A binder at this site has to satisfy two kinds of chemistry at once: the surface mixes nonpolar side chains on helices with acidic residues and the exposed backbone of a short loop. The target is a bacterial tetratricopeptide repeat-containing protein, and the binder is an antibody Fv, numbered sequentially along each chain. All structures and binding outcomes here come from computational prediction, not measurement.

Target sequence: MHERLQAALDALAQGDWQGAHDIAQDDPSPEGAWMHAHLHRLEGDEGNAAYWYRRAGRDPFPGTPEEEAAALREATGGGI

Starting Fv, the first parent sequence: VH: QVQLVQSGAEVKKPGSSVKVSCKASGYSFSIFLISWVRQAPGQGLEWMGRIVPLYDTANYAQKFQGRVTITADKSTSTAYMELSSLRSEDTAVYYCARERWSPRSGSYLDYWGQGTTVTVSS VL: QSVLTQPPSASGTPGQRVTISCSGSSSLMGRSSINWYQQLPGTAPKLLIYDNNKRARGVPDRFSGSKSGTSASLAISGLQSEDEADYYCAALDSSLLAWVFGGGIKLTVL

Co-folded model of the target and the binder:
């Protein structure tokens, strides 16, 4: 159930980093932590990105930011 | 070295359209935004809109909604701003500027293109 | 529509400290950080200050910014003739996802 994380991606598509961050920060799931890591990657905060990848139980995403955004869209859009 | 290089000056008639290009170099184009700002002669800076190349989405100032289209081509690292239904009031210098994602320290426009003069006259 | 207001002009003499002001609504100023841009005659704007008080790369420390309440200030100490320019405050209004620029202030160095 990741409708709020879909909203975080929609906020990013509008250029609203802070709106996406507020949503991800409040989501305790592994997907929320992954979204949080993605946000710090976009802003260039490598240390915080690494922290949130670990919180998500993941290595840093190996692909481009575009590929990661698509992967996050898929991962958060599957379940109801 | 971050650099934004814009297309050359244009002279246009009322009712026509203009498309200004902004070629970026020296950074990863898709992970920053590009804003467009204009300045009429003797006037201040006026924001027109921006594009988020990562998501290929744009948003516009209310004043320009319906007349402006902002696009990006990630393969050439180039942003475009097209303004239609030109009027004499659209005579201005048009700038592109690189916009950082809203980081913890706030968003800003850190590198600017040289500007493109668009003159609209009959 | 959000508005940032600046006086139209200011002046100083070489070596003086001048302060350039910018104001906005309590709502805008409370939710946004303030940037300052310098525009030398005939050139593109240049970022001086971001996030209220942080200097952009290569900006001399005689430029400083602050924000308090509904007001923001750019201070220039040790004023030099090359500081003669237009100065704009700006903010990204996060509620509208739109940039707002002040009307600009022409600084004359006498």
């Amino acid at each position: 159930m990741h409708e709020r994380l879909q909203a975080a991606l929609d906020a990013l598509a509008q250029g609203d980093w802070q709106g996406a961050h507020d949503i991800a920060q409040d989501d305790p799931s592994p997907e929320g932590a992954w979204m949080h890591a993605h946000l710090h990657r976009l802003e260039g905060d490598e240390g915080n990105a690494a922290y949130w990848y670990r919180r998500a139980g993941r290595d840093p995403f190996p692909g481009t930011p575009e590929e990661e955004a698509a992967a996050l869209r898929e991962a958060t859009g599957g379940g109801i | 070295q971050v650099q934004l290089v814009q297309s050359g000056a244009e002279v246009k008639k009322p009712g026509s359209s203009v498309k200004v290009s902004c070629k970026a170099s020296g950074y990863s184009f898709s992970i920053f935004l590009i804003s467009w700002v204009r300045q009429a002669p003797g006037q201040g800076l006026e924001w027109m809109g921006r594009i988020v190349p990562l998501y290929d989405t744009a948003n516009y100032a209310q004043k320009f909604q319906g007349r402006v289209t902002i696009t990006a081509d990630k393969s050439t690292s180039t942003a475009y701003m097209e303004l239609s239904s030109l009027r004499s009031e659209d005579t201005a210098v048009y700038y592109c500027a690189r916009e950082r994602w809203s980081p913890r320290s706030g968003s800003y426009l850190d590198y600017w293109g040289q500007g493109t003069t668009v003159t609209v006259s009959s | 529509q959000s508005v940032l207001t600046q006086p139209p002009s200011a002046s100083g003499t070489p070596g003086q400290r001048v302060t350039i002001s910018c104001s906005g609504s309590s709502s805008l100023m409370g939710r946004s950080s303030i940037n300052w841009y310098q525009q030398l005659p005939g050139t593109a704007p240049k970022l001086l200050i971001y996030d209220n008080n942080k200097r952009a790369r290569g900006v001399p420390d005689r430029f400083s910014g602050s924000k308090s309440g509904t007001s923001a200030s750019l201070a220039i100490s040790g004023l030099q003739s090359e500081d003669e320019a237009d100065y704009y405050c700006a903010a990204l209004d996060s509620s509208l996802l739109a940039w707002v620029f002040g009307g600009g202030i022409k600084l004359t160095v006498l």

In trial 1, with heavy L54Y, the binder is expected to bind far less tightly. Heavy Leu54 in CDR-H2 nestles against target Leu42, Pro65 and Glu66, whereas the tyrosine variant cannot be placed reliably. The ring is probably too bulky for that niche.

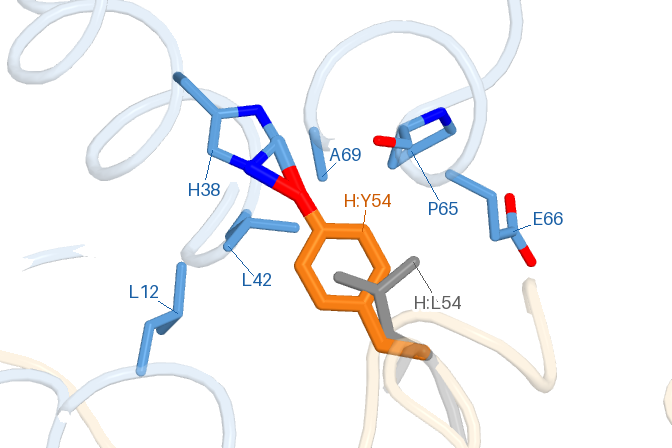
Heavy L54Y near target Leu42, Pro65 and Glu66, with the old side chain gray, the new one orange and target residues blue. Throughout, dashed lines are the polar contacts of just the one model drawn; only those that persist from model to model count as bonds in the text.

In trial 2, the heavy S30D/W101Y variant's predicted affinity decreases. Heavy Ser30 has no stable partner, while heavy Trp101 in CDR-H3 covers target Leu12, Gly15, Trp17 and Leu42. The smaller ring is a plausible cause, but the variant's placement is uncertain and the two mutations cannot be separated.

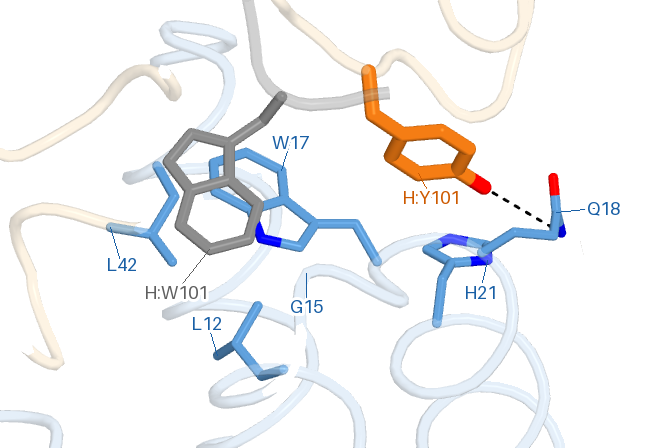
Heavy W101Y with target Leu12, Gly15, Trp17 and Leu42.

Trial 3, heavy L54R/Y55D, is modelled as a far weaker binder than the parent sequence. Heavy Tyr55 lies against target Leu12, Ala13 and Ala69, extending the nonpolar contact made by heavy Leu54. No convincing complex emerges with charges at both positions, perhaps because burying them costs too much hydration.

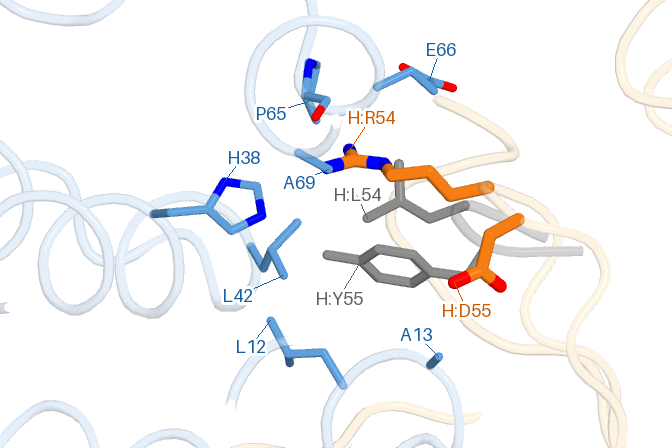
Heavy L54R/Y55D laid onto the parent's pose, with target Leu12, Ala13, Leu42, Pro65 and Ala69.

After heavy W101R/light L28I, trial 4, the binder is predicted to lose affinity. Light Leu28 makes no lasting contact, so suspicion falls on the loss of the heavy Trp101 ring. The pair does not isolate that effect, however, and its binding geometry is unresolved.

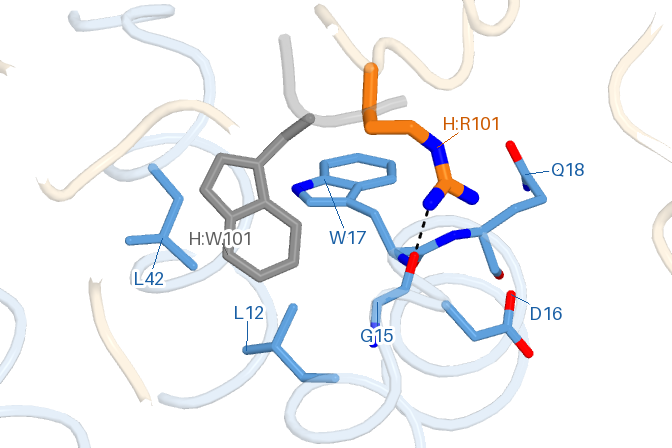
Heavy W101R with target Leu12, Gly15, Asp16, Trp17 and Leu42.

With heavy Y55I in trial 5, the binder is expected to bind less tightly. The variant has no dependable placement, although isoleucine is hydrophobic. I infer that a short, branched side chain cannot span target Leu12, Ala13 and Ala69 as the ring does.

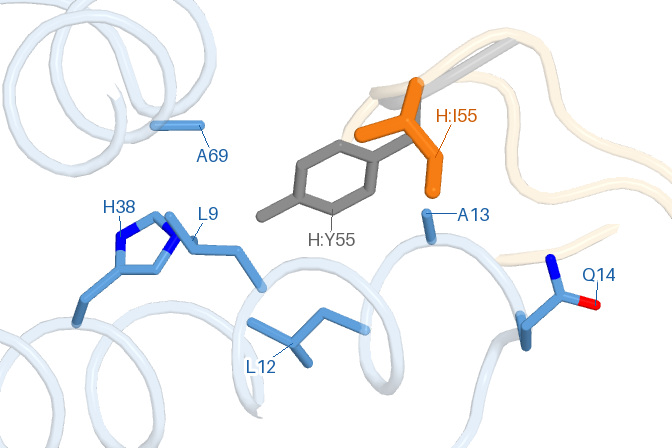
Heavy Y55I laid onto the parent's pose, with target Leu12, Ala13, His38 and Ala69.

In trial 6, the light L92W variant's computed affinity is about maintained. Neither side chain at this CDR-L3 position engages the target consistently. Light Leu97 loses its contacts with target Gln14 and Asp16 at no evident net cost, and the parent sequence stays.

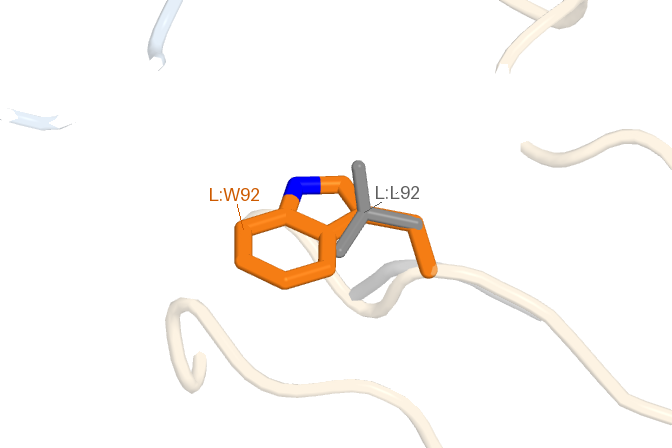
Light L92W, with no target residue close enough to be drawn.

Trial 7, heavy Y55D alone, is predicted to be a far weaker binder than the parent sequence. Its docking is uncertain, but aspartate would both remove the ring and put a charge against target Leu12, Ala13 and Ala69. That could explain why it fares worse than isoleucine.

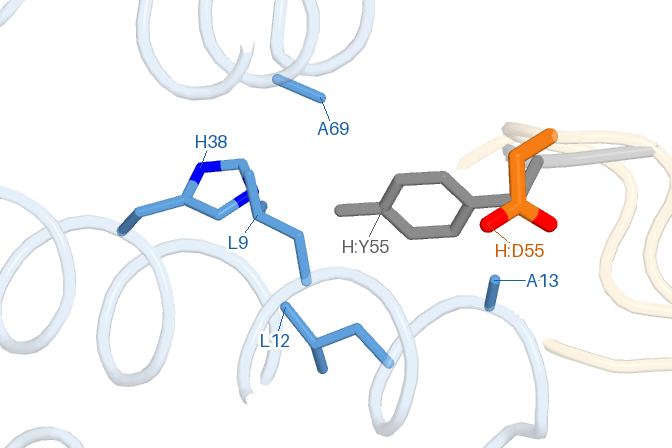
Heavy Y55D laid onto the parent's pose, with target Leu12, Ala13 and Ala69.

After heavy R50E, trial 8, the binder shows a large modelled loss in affinity. Heavy Arg50 in CDR-H2 hydrogen-bonds to the backbone of target Gln14 and Gly15. Glutamate cannot donate such bonds and may be repelled by nearby target Asp16, though there is no trustworthy pose to confirm this.

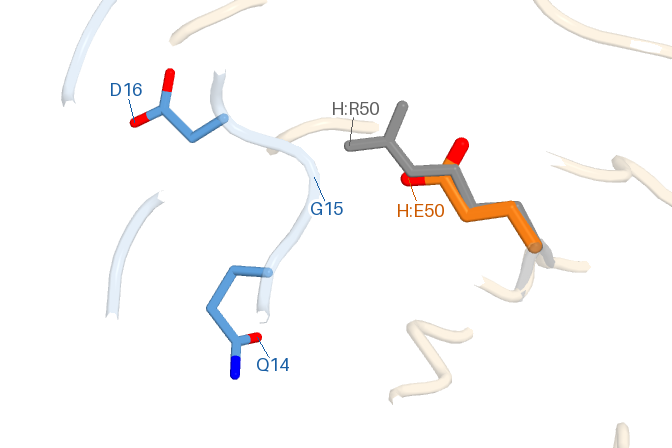
Heavy R50E laid onto the parent's pose, with target Gln14, Gly15 and Asp16.

With heavy P103S in trial 9, the binder is expected to bind far more tightly. The CDR-H3 proline rests on target Glu43, whereas the serine meets target Trp17. That exchange alone hardly explains so large a gain; removing proline's backbone constraint may let the loop settle better. This variant becomes the parent sequence.

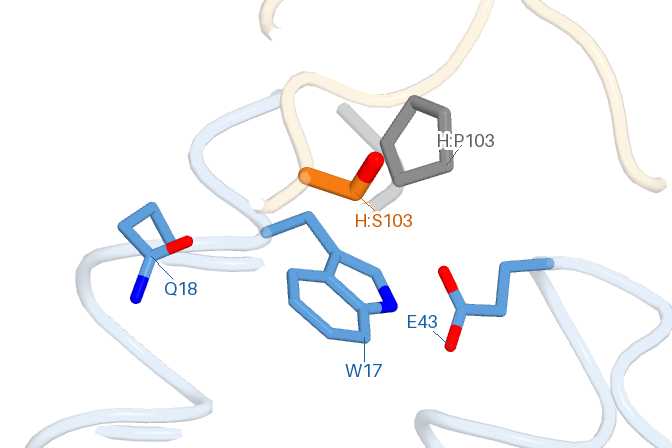
Heavy P103S with target Trp17, Gln18 and Glu43.

In trial 10, the heavy N59G/light S94R variant's predicted affinity increases. Heavy Asn59 gives up a hydrogen bond to the backbone of target Gln14, while light Arg94 reaches target Gln18 where serine had no regular partner. Elsewhere, heavy Tyr55 loses a hydrogen bond to target His38, and heavy Lys74 leaves target Glu66. The arginine's reach may outweigh these losses, but the glycine could also contribute. Both mutations are carried forward.

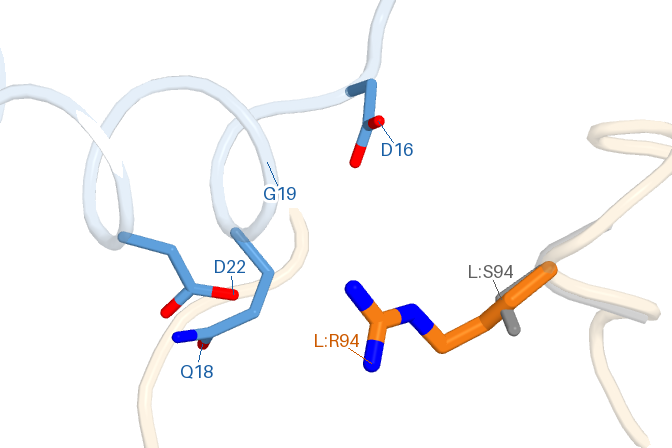
Light S94R with target Asp16, Gln18, Gly19 and Asp22.

Trial 11, light R94L, is computed to be a weaker binder than the new parent sequence. Leucine fails to keep the contact with target Gln18. This isolates a contribution from the arginine, whose length and positive charge probably suit a polar patch flanked by target Asp16 and Asp22.

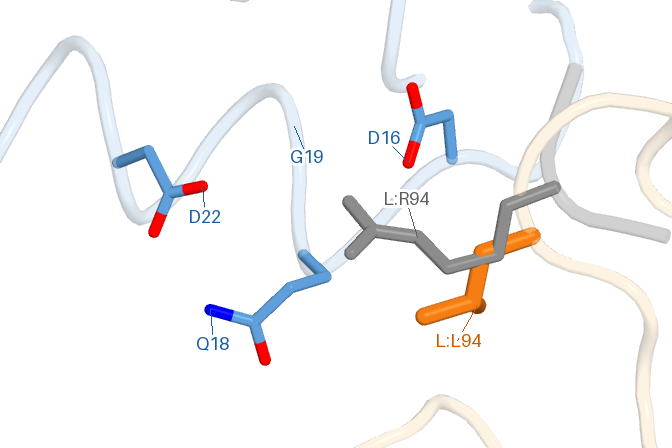
Light R94L with target Asp16, Gln18, Gly19 and Asp22.

After heavy I31V, trial 12, predicted affinity is on a par with the parent sequence. Heavy Ile31 in CDR-H1 touches target Leu42 and Pro65, and the shorter valine keeps only the proline. The extra reach seems to matter little, and isoleucine stays.

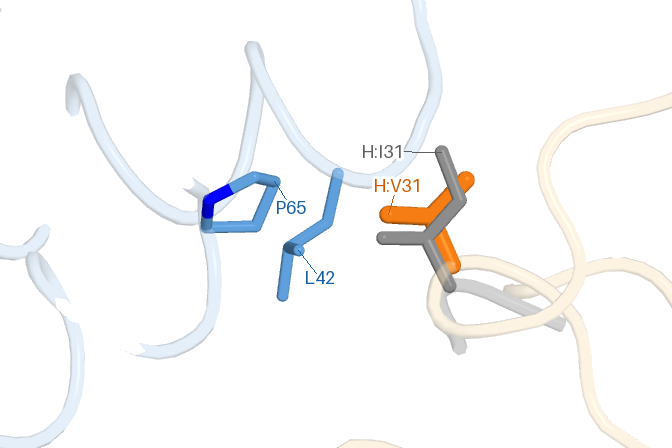
Heavy I31V with target Leu42 and Pro65.

With heavy W101R alone in trial 13, the binder is expected to bind less tightly. Arginine still lies against target Trp17 but gives up Leu12, Gly15 and Leu42, while heavy Ser103 picks up target His21. A narrow, charged side chain apparently cannot replace the broad indole face.

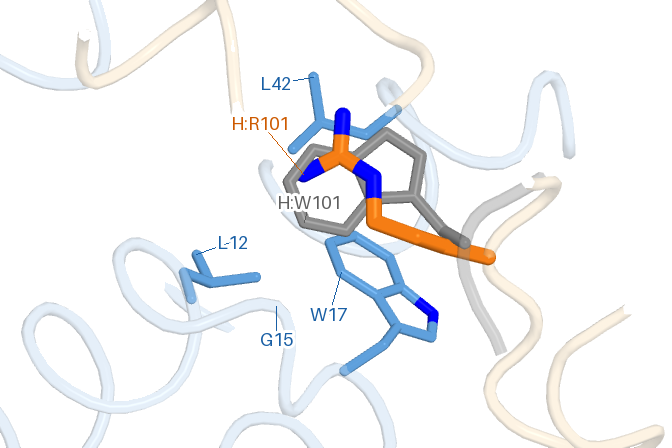
Heavy W101R with target Leu12, Gly15, Trp17 and Leu42.

In trial 14, the heavy S102P/S105D variant's modelled affinity decreases. Heavy Ser102 shares a main-chain hydrogen bond with target Gln18, which proline trades for contact with target Trp17. Heavy position 105 has no persistent contact either way. Proline lacks an amide hydrogen and stiffens the loop, making it the likelier cause, but the aspartate is not excluded.

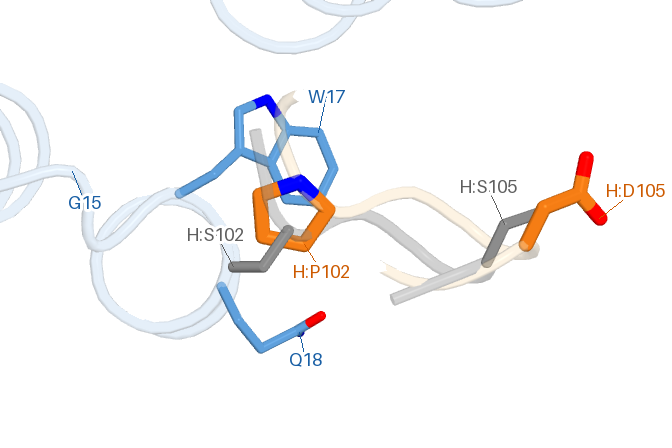
Heavy S102P/S105D with target Gly15, Trp17 and Gln18.

Trial 15, heavy W101K, is predicted to be a far weaker binder than the parent sequence. Lysine keeps target Trp17 and hydrogen-bonds to the backbone of target Gly15, but loses target Leu12 and Leu42. The polar bond seems poor compensation for nonpolar burial, and lysine lacks even the flat group that arginine offers.

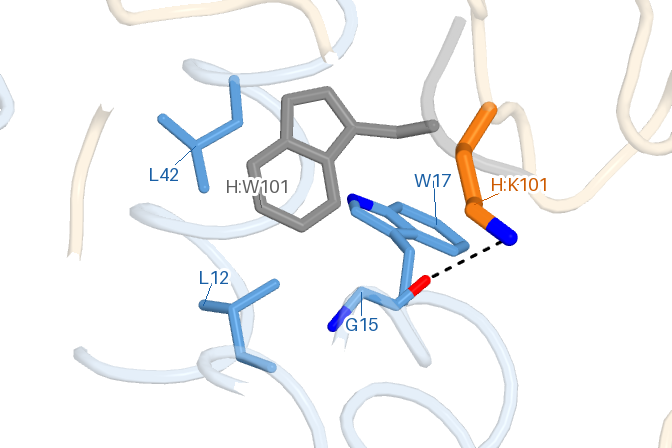
Heavy W101K with target Leu12, Gly15, Trp17 and Leu42.

After heavy L33I, trial 16, the binder shows a predicted gain in affinity. Heavy Leu33 in CDR-H1 only grazes target Gly15, whereas isoleucine sits against both Gly15 and Trp17. Heavy Arg50 regains its packing and backbone hydrogen bond with target Gly15, and heavy Trp101 exchanges that glycine for target Glu43. Moving the branch closer to the backbone probably improves the fit around the target loop. The mutation is kept.

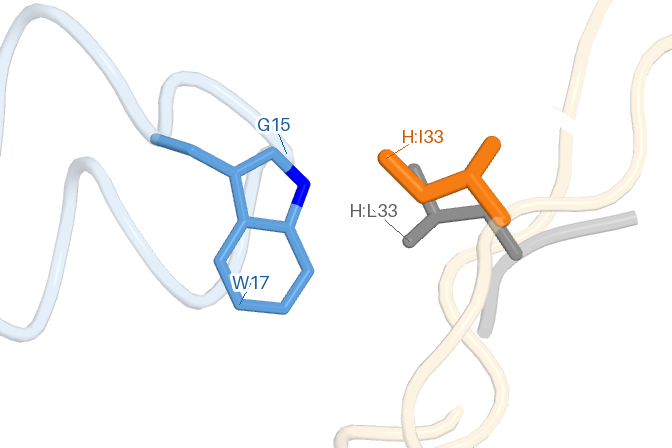
Heavy L33I with target Gly15 and Trp17.

The best design of the series carries heavy L33I/N59G/P103S and light S94R. It is predicted to bind far better than the start, and its interface is modelled with confidence.

Final sequence: VH: QVQLVQSGAEVKKPGSSVKVSCKASGYSFSIFIISWVRQAPGQGLEWMGRIVPLYDTAGYAQKFQGRVTITADKSTSTAYMELSSLRSEDTAVYYCARERWSSRSGSYLDYWGQGTTVTVSS VL: QSVLTQPPSASGTPGQRVTISCSGSSSLMGRSSINWYQQLPGTAPKLLIYDNNKRARGVPDRFSGSKSGTSASLAISGLQSEDEADYYCAALDRSLLAWVFGGGIKLTVL

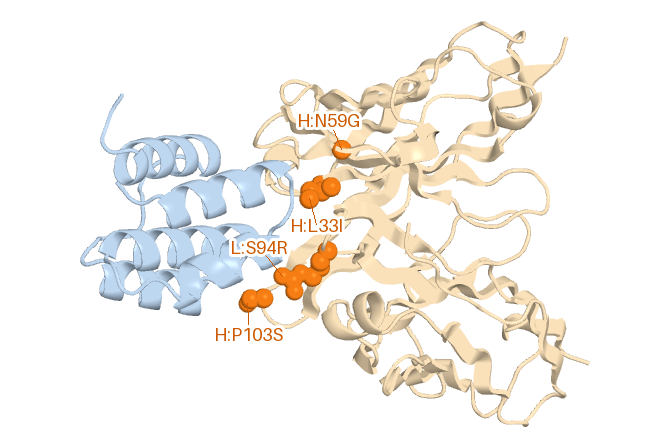
The whole final complex, with the target pale blue, the binder pale orange and side chains that differ from the start as orange spheres.

Taken together, the predictions favor an interface carried mainly by the heavy chain. On the nonpolar surface, they favor leucine at heavy 54 against target Leu42 and Pro65, and an aromatic ring at heavy 55 across target Leu12, Ala13 and Ala69; either isoleucine or valine serves at heavy 31. Around target Gly15, they favor isoleucine at heavy 33 and a hydrogen-bond donor, arginine, at heavy 50, with heavy Thr57 also bonding to nearby target backbone.

In CDR-H3, the preference is for tryptophan at heavy 101, which in the final model meets target Trp17, Gln18, His21 and Glu43, and for serine at heavy 103, which hydrogen-bonds to that glutamate. At the acidic edge, light 94 is best served by arginine, which ends up in a salt bridge with target Asp22. The predictions disfavor extra bulk at heavy 54, acids at heavy 50 or 55, trading the rings at heavy 55 or 101 for aliphatic or charged side chains, and proline at heavy 103 and possibly 102.